Mutating a minibinder against an Fe/B12 periplasmic-binding domain

The binder covered a surface formed by the target's N-terminal helix and a loop leading into a later helix, with hydrophobic side chains in the middle and charged ones around the rim. The target was the Fe/B12 periplasmic-binding domain-containing protein of Rubrobacter taiwanensis, possibly just one domain of it.

Target sequence: MGRLEEAEVLISDYEERVVRLREDLPQSPEETGVAVLQVSSEYVANYSGADSFAGAIVDEIGFAPAQNIPDYEISLELIPDIDADHIFVHAAVSEEEDADEVLDTLLSEPLWQRNPAVREDRAYVVGEHWYGFGLVAANAVLDDLEKYLFEERS

Starting binder, 65 residues: SELEEIREKLKKMANDPELRKQLNAFSPKNILRRIKKNADKVSEETTDEAVDLLFEIDKMGLKSQ

Structure prediction before any mutation:
């Protein structure tokens, strides 16, 4: 039972973290929009919805998903129209690709700088664990959310 | 036994990235619930082995390229 008990504690700890983050939100959590974007060599995609790994976590805390863009692949012309207060961007690359180069391509786009959240320095580059699975990756997403959204409020 | 079936499924996931793509944040809880349901029917070693496989798979979800 030692391993079973350890696993139960890890799950409970994650669930308690989510509750604490939800309790720290403003009284109208749906008024805070969070976009989750994936960039690859071939596309930019919207993974803000609750059917996606990180989108489900963001939704469970109580944030609203990004507005004014379709789910999944979007054209670059839509970037200024992304309606969110905060944007989290991660790269999806194969082992032979360079995540920094793929991210630099997006960040160099003139359209990127036209997004209001980007202009307000509320766009954050995060790791591929945002497109992960399981409890360890989920806790790493919470770490990023705390770092960018909660710790700067003190 | 059902725990043996769970263990075999976990072994397949450990060796097949395509099977792991279907996992989400709730998968560890759901799998652990099934392990717990059957823990009284098997040895503690068998239960711990299944949980160890689950932890091994779960760590893979953090890996980025």
């Amino acid at each position: 039972m030692g391993r079973l008990e350890e696993a139960e504690v890890l799950i409970s700890d994650y669930e308690e973290r989510v509750v604490r983050l939800r309790e720290d939100l403003p009284q109208s959590p749906e008024e805070t929009g969070v976009a989750v974007l994936q960039v690859s060599s071939e596309y930019v995609a919207n993974y803000s919805g609750a059917d996606s790994f990180a989108g489900a976590i963001v939704d469970e805390i109580g944030f609203a998903p990004a507005q004014n863009i379709p789910d999944y692949e979007i054209s670059l012309e839509l970037i200024p129209d992304i309606d969110a207060d905060h944007i989290f961007v991660h790269a999806a690359v194969s082992e032979e690709e360079d995540a920094d180069e793929v991210l630099d391509t997006l960040l160099s786009e003139p359209l990127w700088q036209r997004n209001p959240a980007v202009r307000e320095d509320r766009a954050y580059v995060v790791g591929e664990h945002w497109y992960g699975f399981g409890l360890v990756a989920a806790n790493a997403v919470l770490d990023d959310l705390e770092k960018y959204l909660f710790e700067e409020r003190s | 036994s059902e725990l043996e079936e769970i263990r075999e499924k976990l072994k397949k996931m450990a060796n097949d990235p395509e099977l792991r793509k279907q996992l989400n944040a709730f998968s560890p809880k759901n799998i652990l619930r099934r392990i717990k349901k059957n823990a009284d029917k098997v040895s503690e070693e068998t239960t711990d082995e299944a949980v160890d496989l689950l932890f091994e798979i779960d760590k893979m979800g953090l890996k980025s390229q």

All structures and binding outcomes here were predicted by computer, and none was measured. Each candidate was made from the incumbent, the best design up to that point, and compared with it. The starting design was the first incumbent.

The first candidate, p.Asp58Phe + p.Gln65His, was predicted to be very harmful. Binder Asp58, in helix 4, had hydrogen-bonded to the backbone of target Leu135 and Val136, whereas the terminal Gln65 had no lasting contact. Those target residues begin a helix, where exposed backbone NH groups suit a carboxylate. Phenylalanine cannot take over that role, which may be why no reliable bound arrangement emerged.

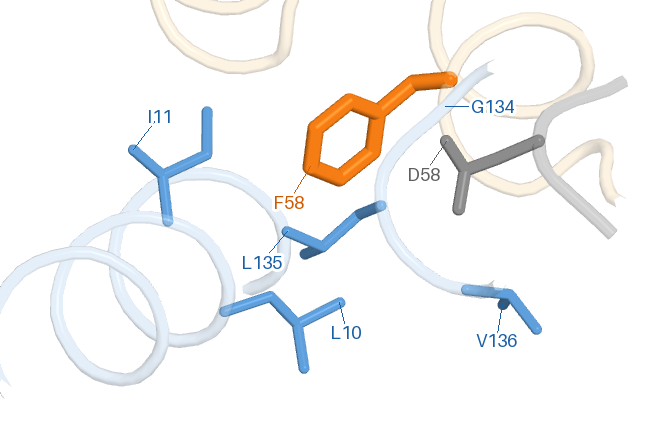
Binder p.Asp58Phe near target Gly134, Leu135 and Val136, with the old side chain gray, the new one orange and target residues blue. In every panel, a dashed line is a polar contact in that particular model; the description keeps to bonds found in a majority of the models.

For p.Ala25Ile + p.Asp58Asn, the prediction was also severe harm, with the binder's placement left uncertain. Binder Ala25, in helix 3, had only grazed target Phe53, Gly134 and Ala138. Asparagine is about the size of aspartate but uncharged, so charge may have mattered at position 58, although crowding by Ile25 could also have contributed.

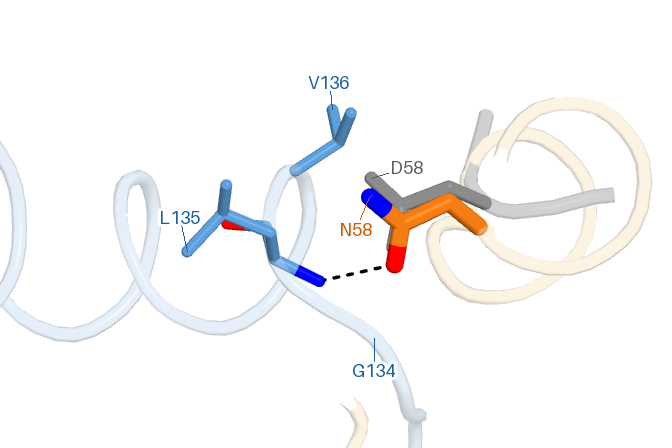
Binder p.Asp58Asn beside target Gly134, Leu135 and Val136.

Next, p.Asp48Gln + p.Val51Trp was predicted to do serious harm. In binder helix 4, Asp48 had rested against target Arg3, and Val51 against target Arg3 and Leu4. No dependable complex was obtained, so removing a negative charge near the arginine and adding a bulky indole were both possible causes.

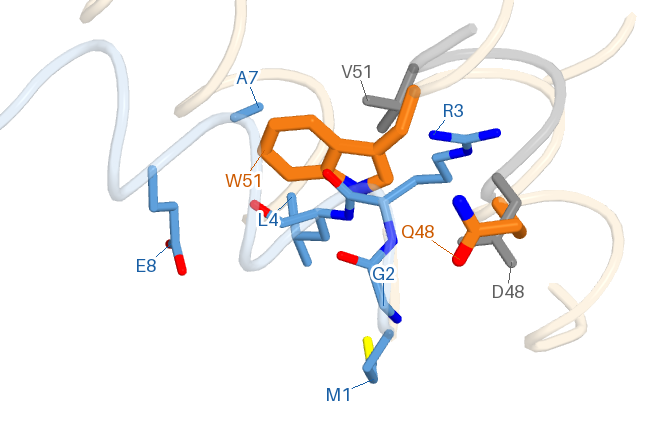
Binder p.Val51Trp + p.Asp48Gln near target Arg3 and Leu4, with the variant laid onto the earlier design's pose.

The candidate p.Lys21Arg + p.Pro28Phe was predicted to be very helpful and became the incumbent. In binder helix 2, Lys21 had lacked a stable partner, but Arg21 lay against target Tyr131 and hydrogen-bonded to its backbone. In helix 3, Pro28 had touched target Gly134, while Phe28 met the greasy side chain of target Leu135. Binder Leu23 also gained a main-chain hydrogen bond with target Gly134, and binder Ala25 reached target Tyr14. Both added polar bonding and hydrophobic burial plausibly helped, but neither mutation was tested alone.

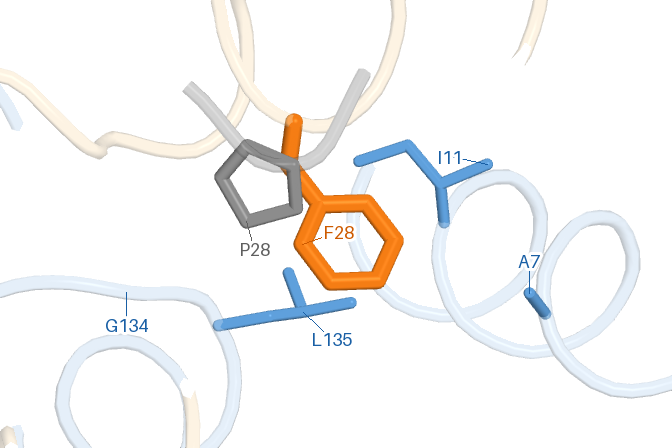
Binder p.Pro28Phe among target Ala7, Ile11, Gly134 and Leu135.

Heavy harm was predicted for p.Asp58Met + p.Leu62Phe. Binder Met58 touched target Leu10 and Leu135 and bonded to Leu135 through its main chain, but the aspartate's side-chain hydrogen bonds were gone. Binder Phe62 kept the leucine's partners, target His129 and Val136, and added Glu128 and Ala137, while binder Leu23 lost its bond to target Gly134. Broader packing apparently could not replace the lost polar interactions.

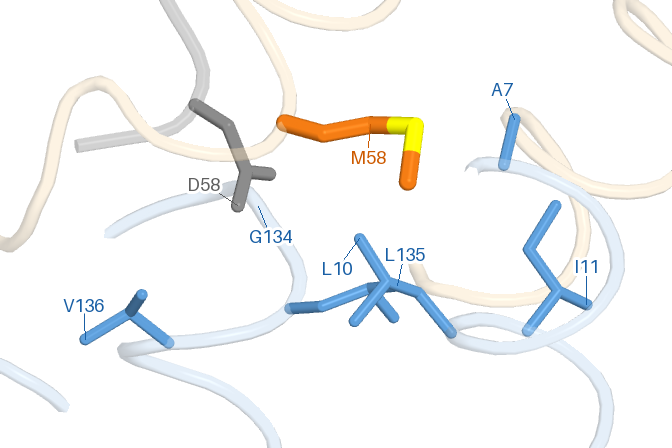
Binder p.Asp58Met near target Leu10, Leu135 and Val136.

The pair p.Leu23Ile + p.Lys63Pro was predicted to be strongly harmful. Binder Leu23, in the loop between helices 2 and 3, had nestled against target Phe133 and Gly134, whereas Ile23 held neither these contacts nor the backbone bond. Near the binder's C-terminus, Pro63 met target Glu128 and His129, where lysine had just brushed Glu128. Isoleucine branches closer to the backbone than leucine, so the loop may have depended on shape as well as hydrophobicity.

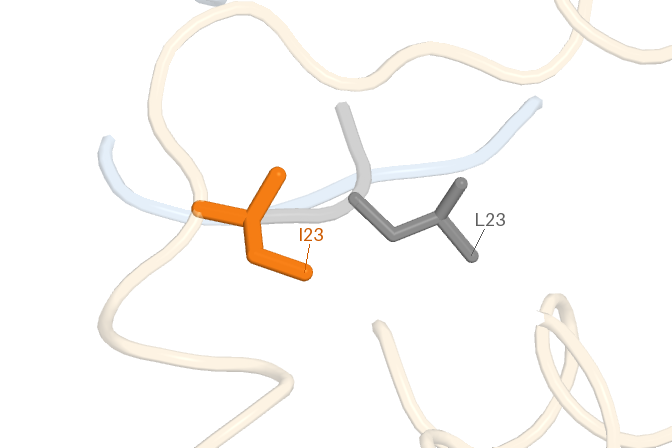
Binder p.Leu23Ile, with the old binder laid onto the new pose and no target residue close enough to draw.

By contrast, p.Asp52Lys + p.Phe55Ile was predicted to be harmless, though no improvement, and the incumbent stayed. Binder Lys52 replaced a salt bridge to target Arg3 with a nearby like charge. Binder Phe55 had spanned target Arg3, Glu6, Ala7 and Leu10, while Ile55 kept only Glu6 and Ala7. Binder Phe28 picked up target Ile11, but the contacts did not clearly explain why these losses were tolerated.

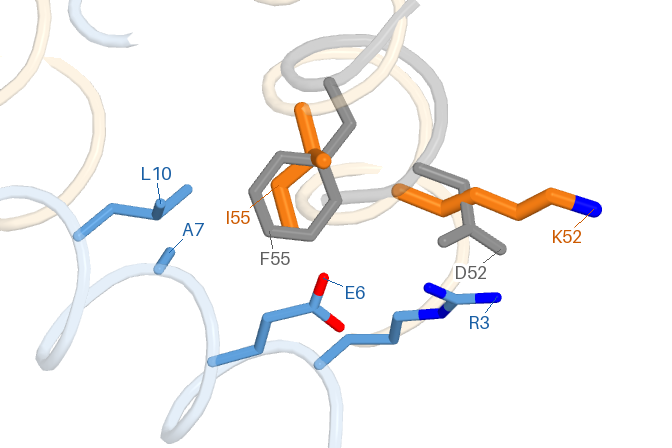
Binder p.Phe55Ile + p.Asp52Lys beside target Arg3, Glu6, Ala7 and Leu10.

With p.Leu23Tyr + p.Asn24Lys, the predicted effect was plainly harmful. Binder Tyr23 still touched target Phe133 but lost the bond to Gly134. Binder Asn24 had skimmed target Gly134, and Lys24 instead skimmed target Asp51. Binder Arg21 also let go of target Tyr131, suggesting that the disturbance spread beyond the mutated loop.

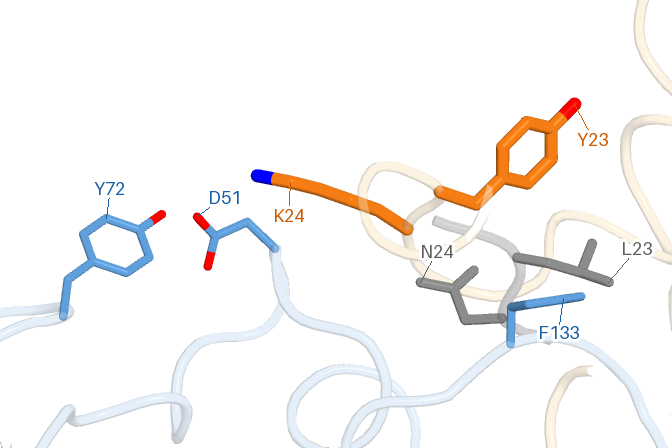
Binder p.Leu23Tyr + p.Asn24Lys with target Asp51, Tyr72 and Phe133, the old binder laid onto the new pose.

Then p.Arg21Lys + p.Phe28Trp was predicted to be highly harmful. Back as lysine, binder residue 21 lost its hold on target Tyr131. Binder Trp28 spread over target Ala7, Ile11 and Gly134 in addition to the phenylalanine's partner, Leu135. The arginine's hydrogen bond may have been worth more than this extra coverage, or the indole may have fitted poorly.

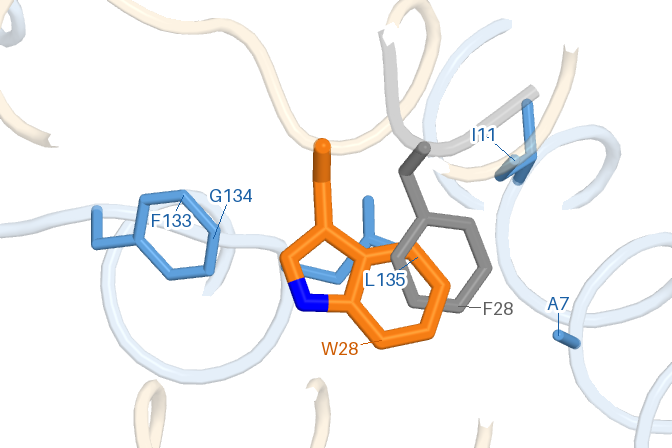
Binder p.Phe28Trp among target Ala7, Ile11, Gly134 and Leu135.

The prediction for p.Asn24Glu + p.Val51Met was likewise very harmful. Binder Glu24 lost the asparagine's faint touch on target Gly134, while Met51 met target Arg3 and Leu4 as valine had. The binder shifted, breaking its Arg20 contact with target Phe133 and the hydrogen bonds from its Arg21 and Leu23. Those losses were a likely cause, though which mutation moved the binder was unclear.

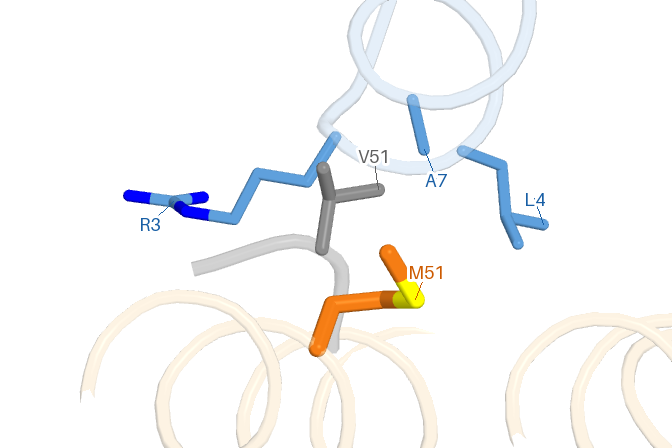
Binder p.Val51Met beside target Arg3, Leu4 and Ala7.

The candidate p.Arg20Val + p.Leu23Asn was predicted to cause major harm. Binder Val20 preserved the arginine's contact with target Phe133, but Asn23 had no persistent partner. The binder moved, its Ala25 leaving target Tyr14 and its Lys29 leaving target Glu15. A polar amide was probably a poor substitute for leucine beside an aromatic ring.

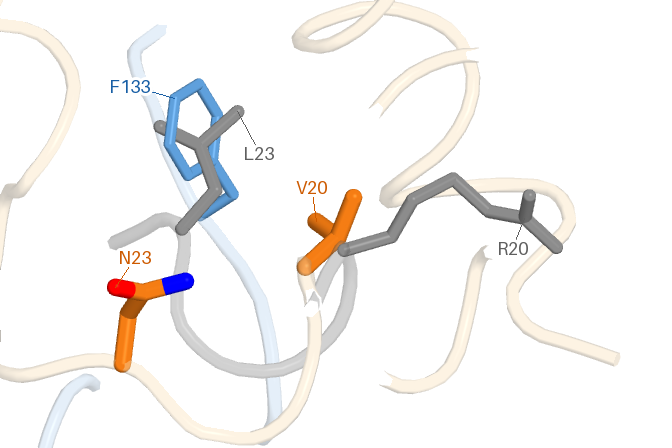
Binder p.Leu23Asn + p.Arg20Val with target Phe133, the old binder laid onto the new pose.

For p.Ile57Val + p.Ser64Val, the predicted effect was neutral, and the incumbent was kept. Binder residue 57, in helix 4, only grazed target Phe133 before and after. In the binder's tail, Ser64 had loosely approached target Glu128 and Tyr131 through Phe133, while Val64 settled against Gly132. These modest changes at the edge apparently mattered little.

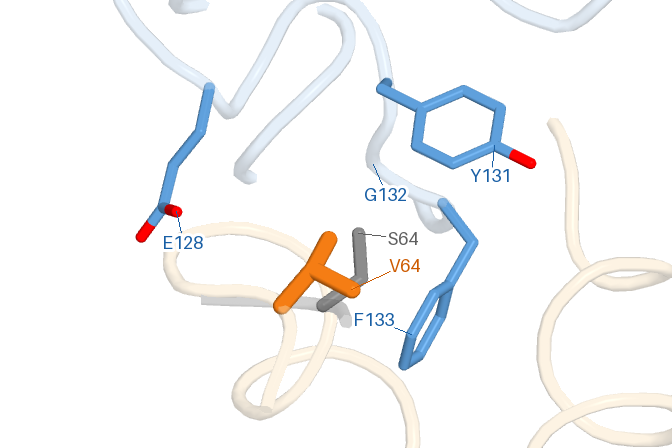
Binder p.Ser64Val near target Glu128, Tyr131, Gly132 and Phe133.

The combination p.Leu32Asp + p.Phe55Ile was predicted to be harmless too, without displacing the incumbent. In binder helix 3, Leu32 had touched target Ala7, whereas Asp32 touched target Ile11 and brought a negative charge near target Glu8. Binder Ile55 retained only target Glu6. The contacts left this tolerance unexplained, but it again suggested that position 55 did not need an aromatic ring.

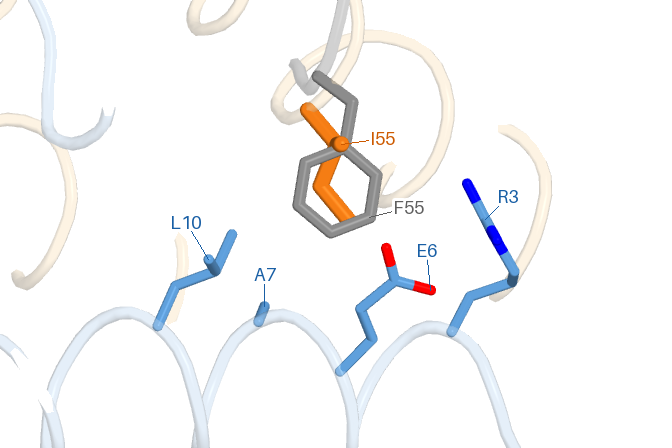
Binder p.Phe55Ile beside target Arg3, Glu6, Ala7 and Leu10.

The pair p.Ala25Pro + p.Ser64Pro was predicted to be clearly helpful, and took over as incumbent. Binder Pro25 kept the alanine's contact with target Tyr14 and added Leu135 and Ala138. Binder Pro64 turned the serine's loose approach into packing against target Glu128, Gly132 and Phe133, and binder Asn24 reached target Phe53. Proline restricts the backbone and is readily accommodated at helix starts and in loops, so it may have steadied both segments while adding nonpolar contact. The credit could not be divided between the two.

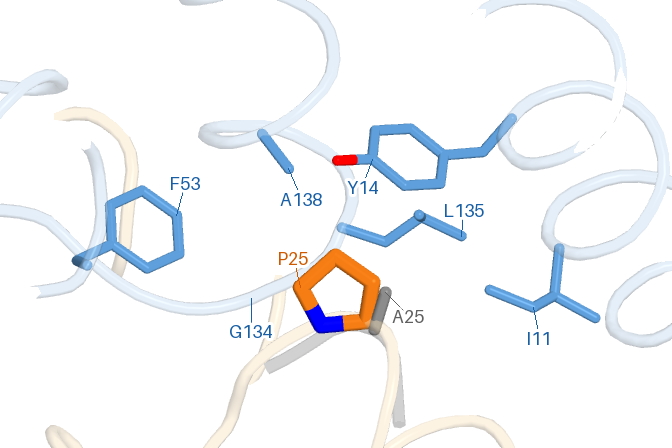
Binder p.Ala25Pro among target Tyr14, Phe53, Leu135 and Ala138.

Against this incumbent, p.Leu23Met + p.Ile57Glu was predicted to be severely harmful. Binder Leu23 had held target Phe133 and Gly134, and binder Ile57 had lain at the fringe of Phe133. With no trustworthy complex to inspect, either a more flexible side chain at 23 or a charge near the target's aromatic ring could have been responsible.

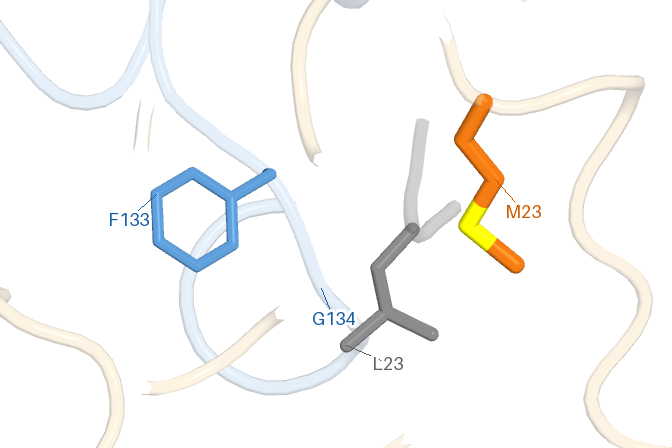
Binder p.Leu23Met near target Phe133 and Gly134, with the variant laid onto the earlier design's pose.

Great harm was also predicted for p.Asp48Gln + p.Asp58Arg. Binder Asp48 had hydrogen-bonded to the backbone of target Arg3, and binder Asp58 to that of target Leu135 and Val136. The candidate could not be placed reliably. A long, positive side chain would poorly suit the partial positive charge at a helix's start, although Gln48 may have shared the blame.

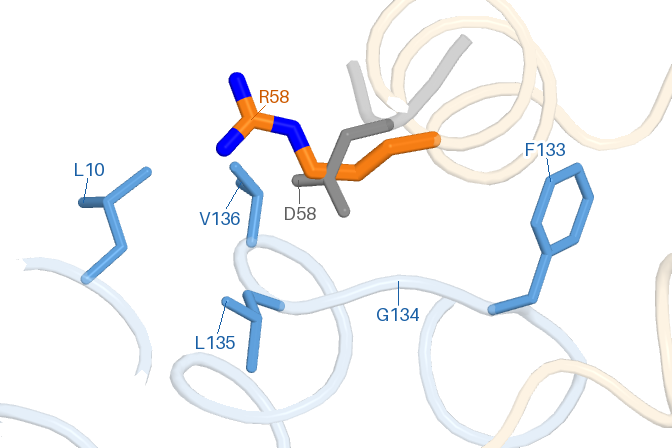
Binder p.Asp58Arg near target Phe133, Gly134, Leu135 and Val136.

The best design overall carried p.Lys21Arg + p.Ala25Pro + p.Pro28Phe + p.Ser64Pro. It had a confidently modelled interface and was predicted to bind far better than the start.

Final binder: SELEEIREKLKKMANDPELRRQLNPFSFKNILRRIKKNADKVSEETTDEAVDLLFEIDKMGLKPQ

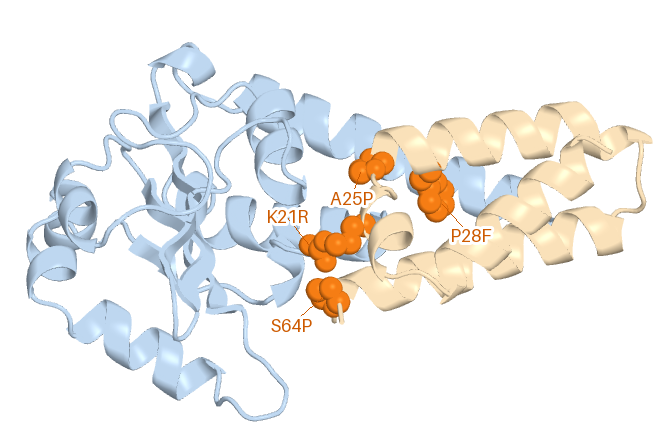
The final complex, with the target pale blue, the binder pale orange and side chains that differ from the start as orange spheres.

The predictions favored a binder that gripped the target's backbone from Tyr131 to Val136. That meant a short carboxylate at binder position 58 facing target Leu135 and Val136, leucine at 23 against target Phe133 and Gly134, and arginine at 21 reaching target Tyr131. Around these, they favored phenylalanine at binder 28 over target Ala7, Ile11 and Leu135, a compact proline at 25 beside target Tyr14, and another at 64 against the target's loop.

Along the target's first helix, the best design kept salt bridges from binder Lys29, Lys36 and Asp52 to target Glu15, Glu8 and Arg3, respectively, though binder positions 32, 52 and 55 tolerated the changes tried. The predictions argued against replacing binder Asp58 or Leu23, and more tentatively against changing Asp48, enlarging Val51 or putting a charge at 24. Because mutations always came in pairs, each preference remained an inference. Touching more of the target brought no predicted benefit when hydrogen bonds to its backbone were lost.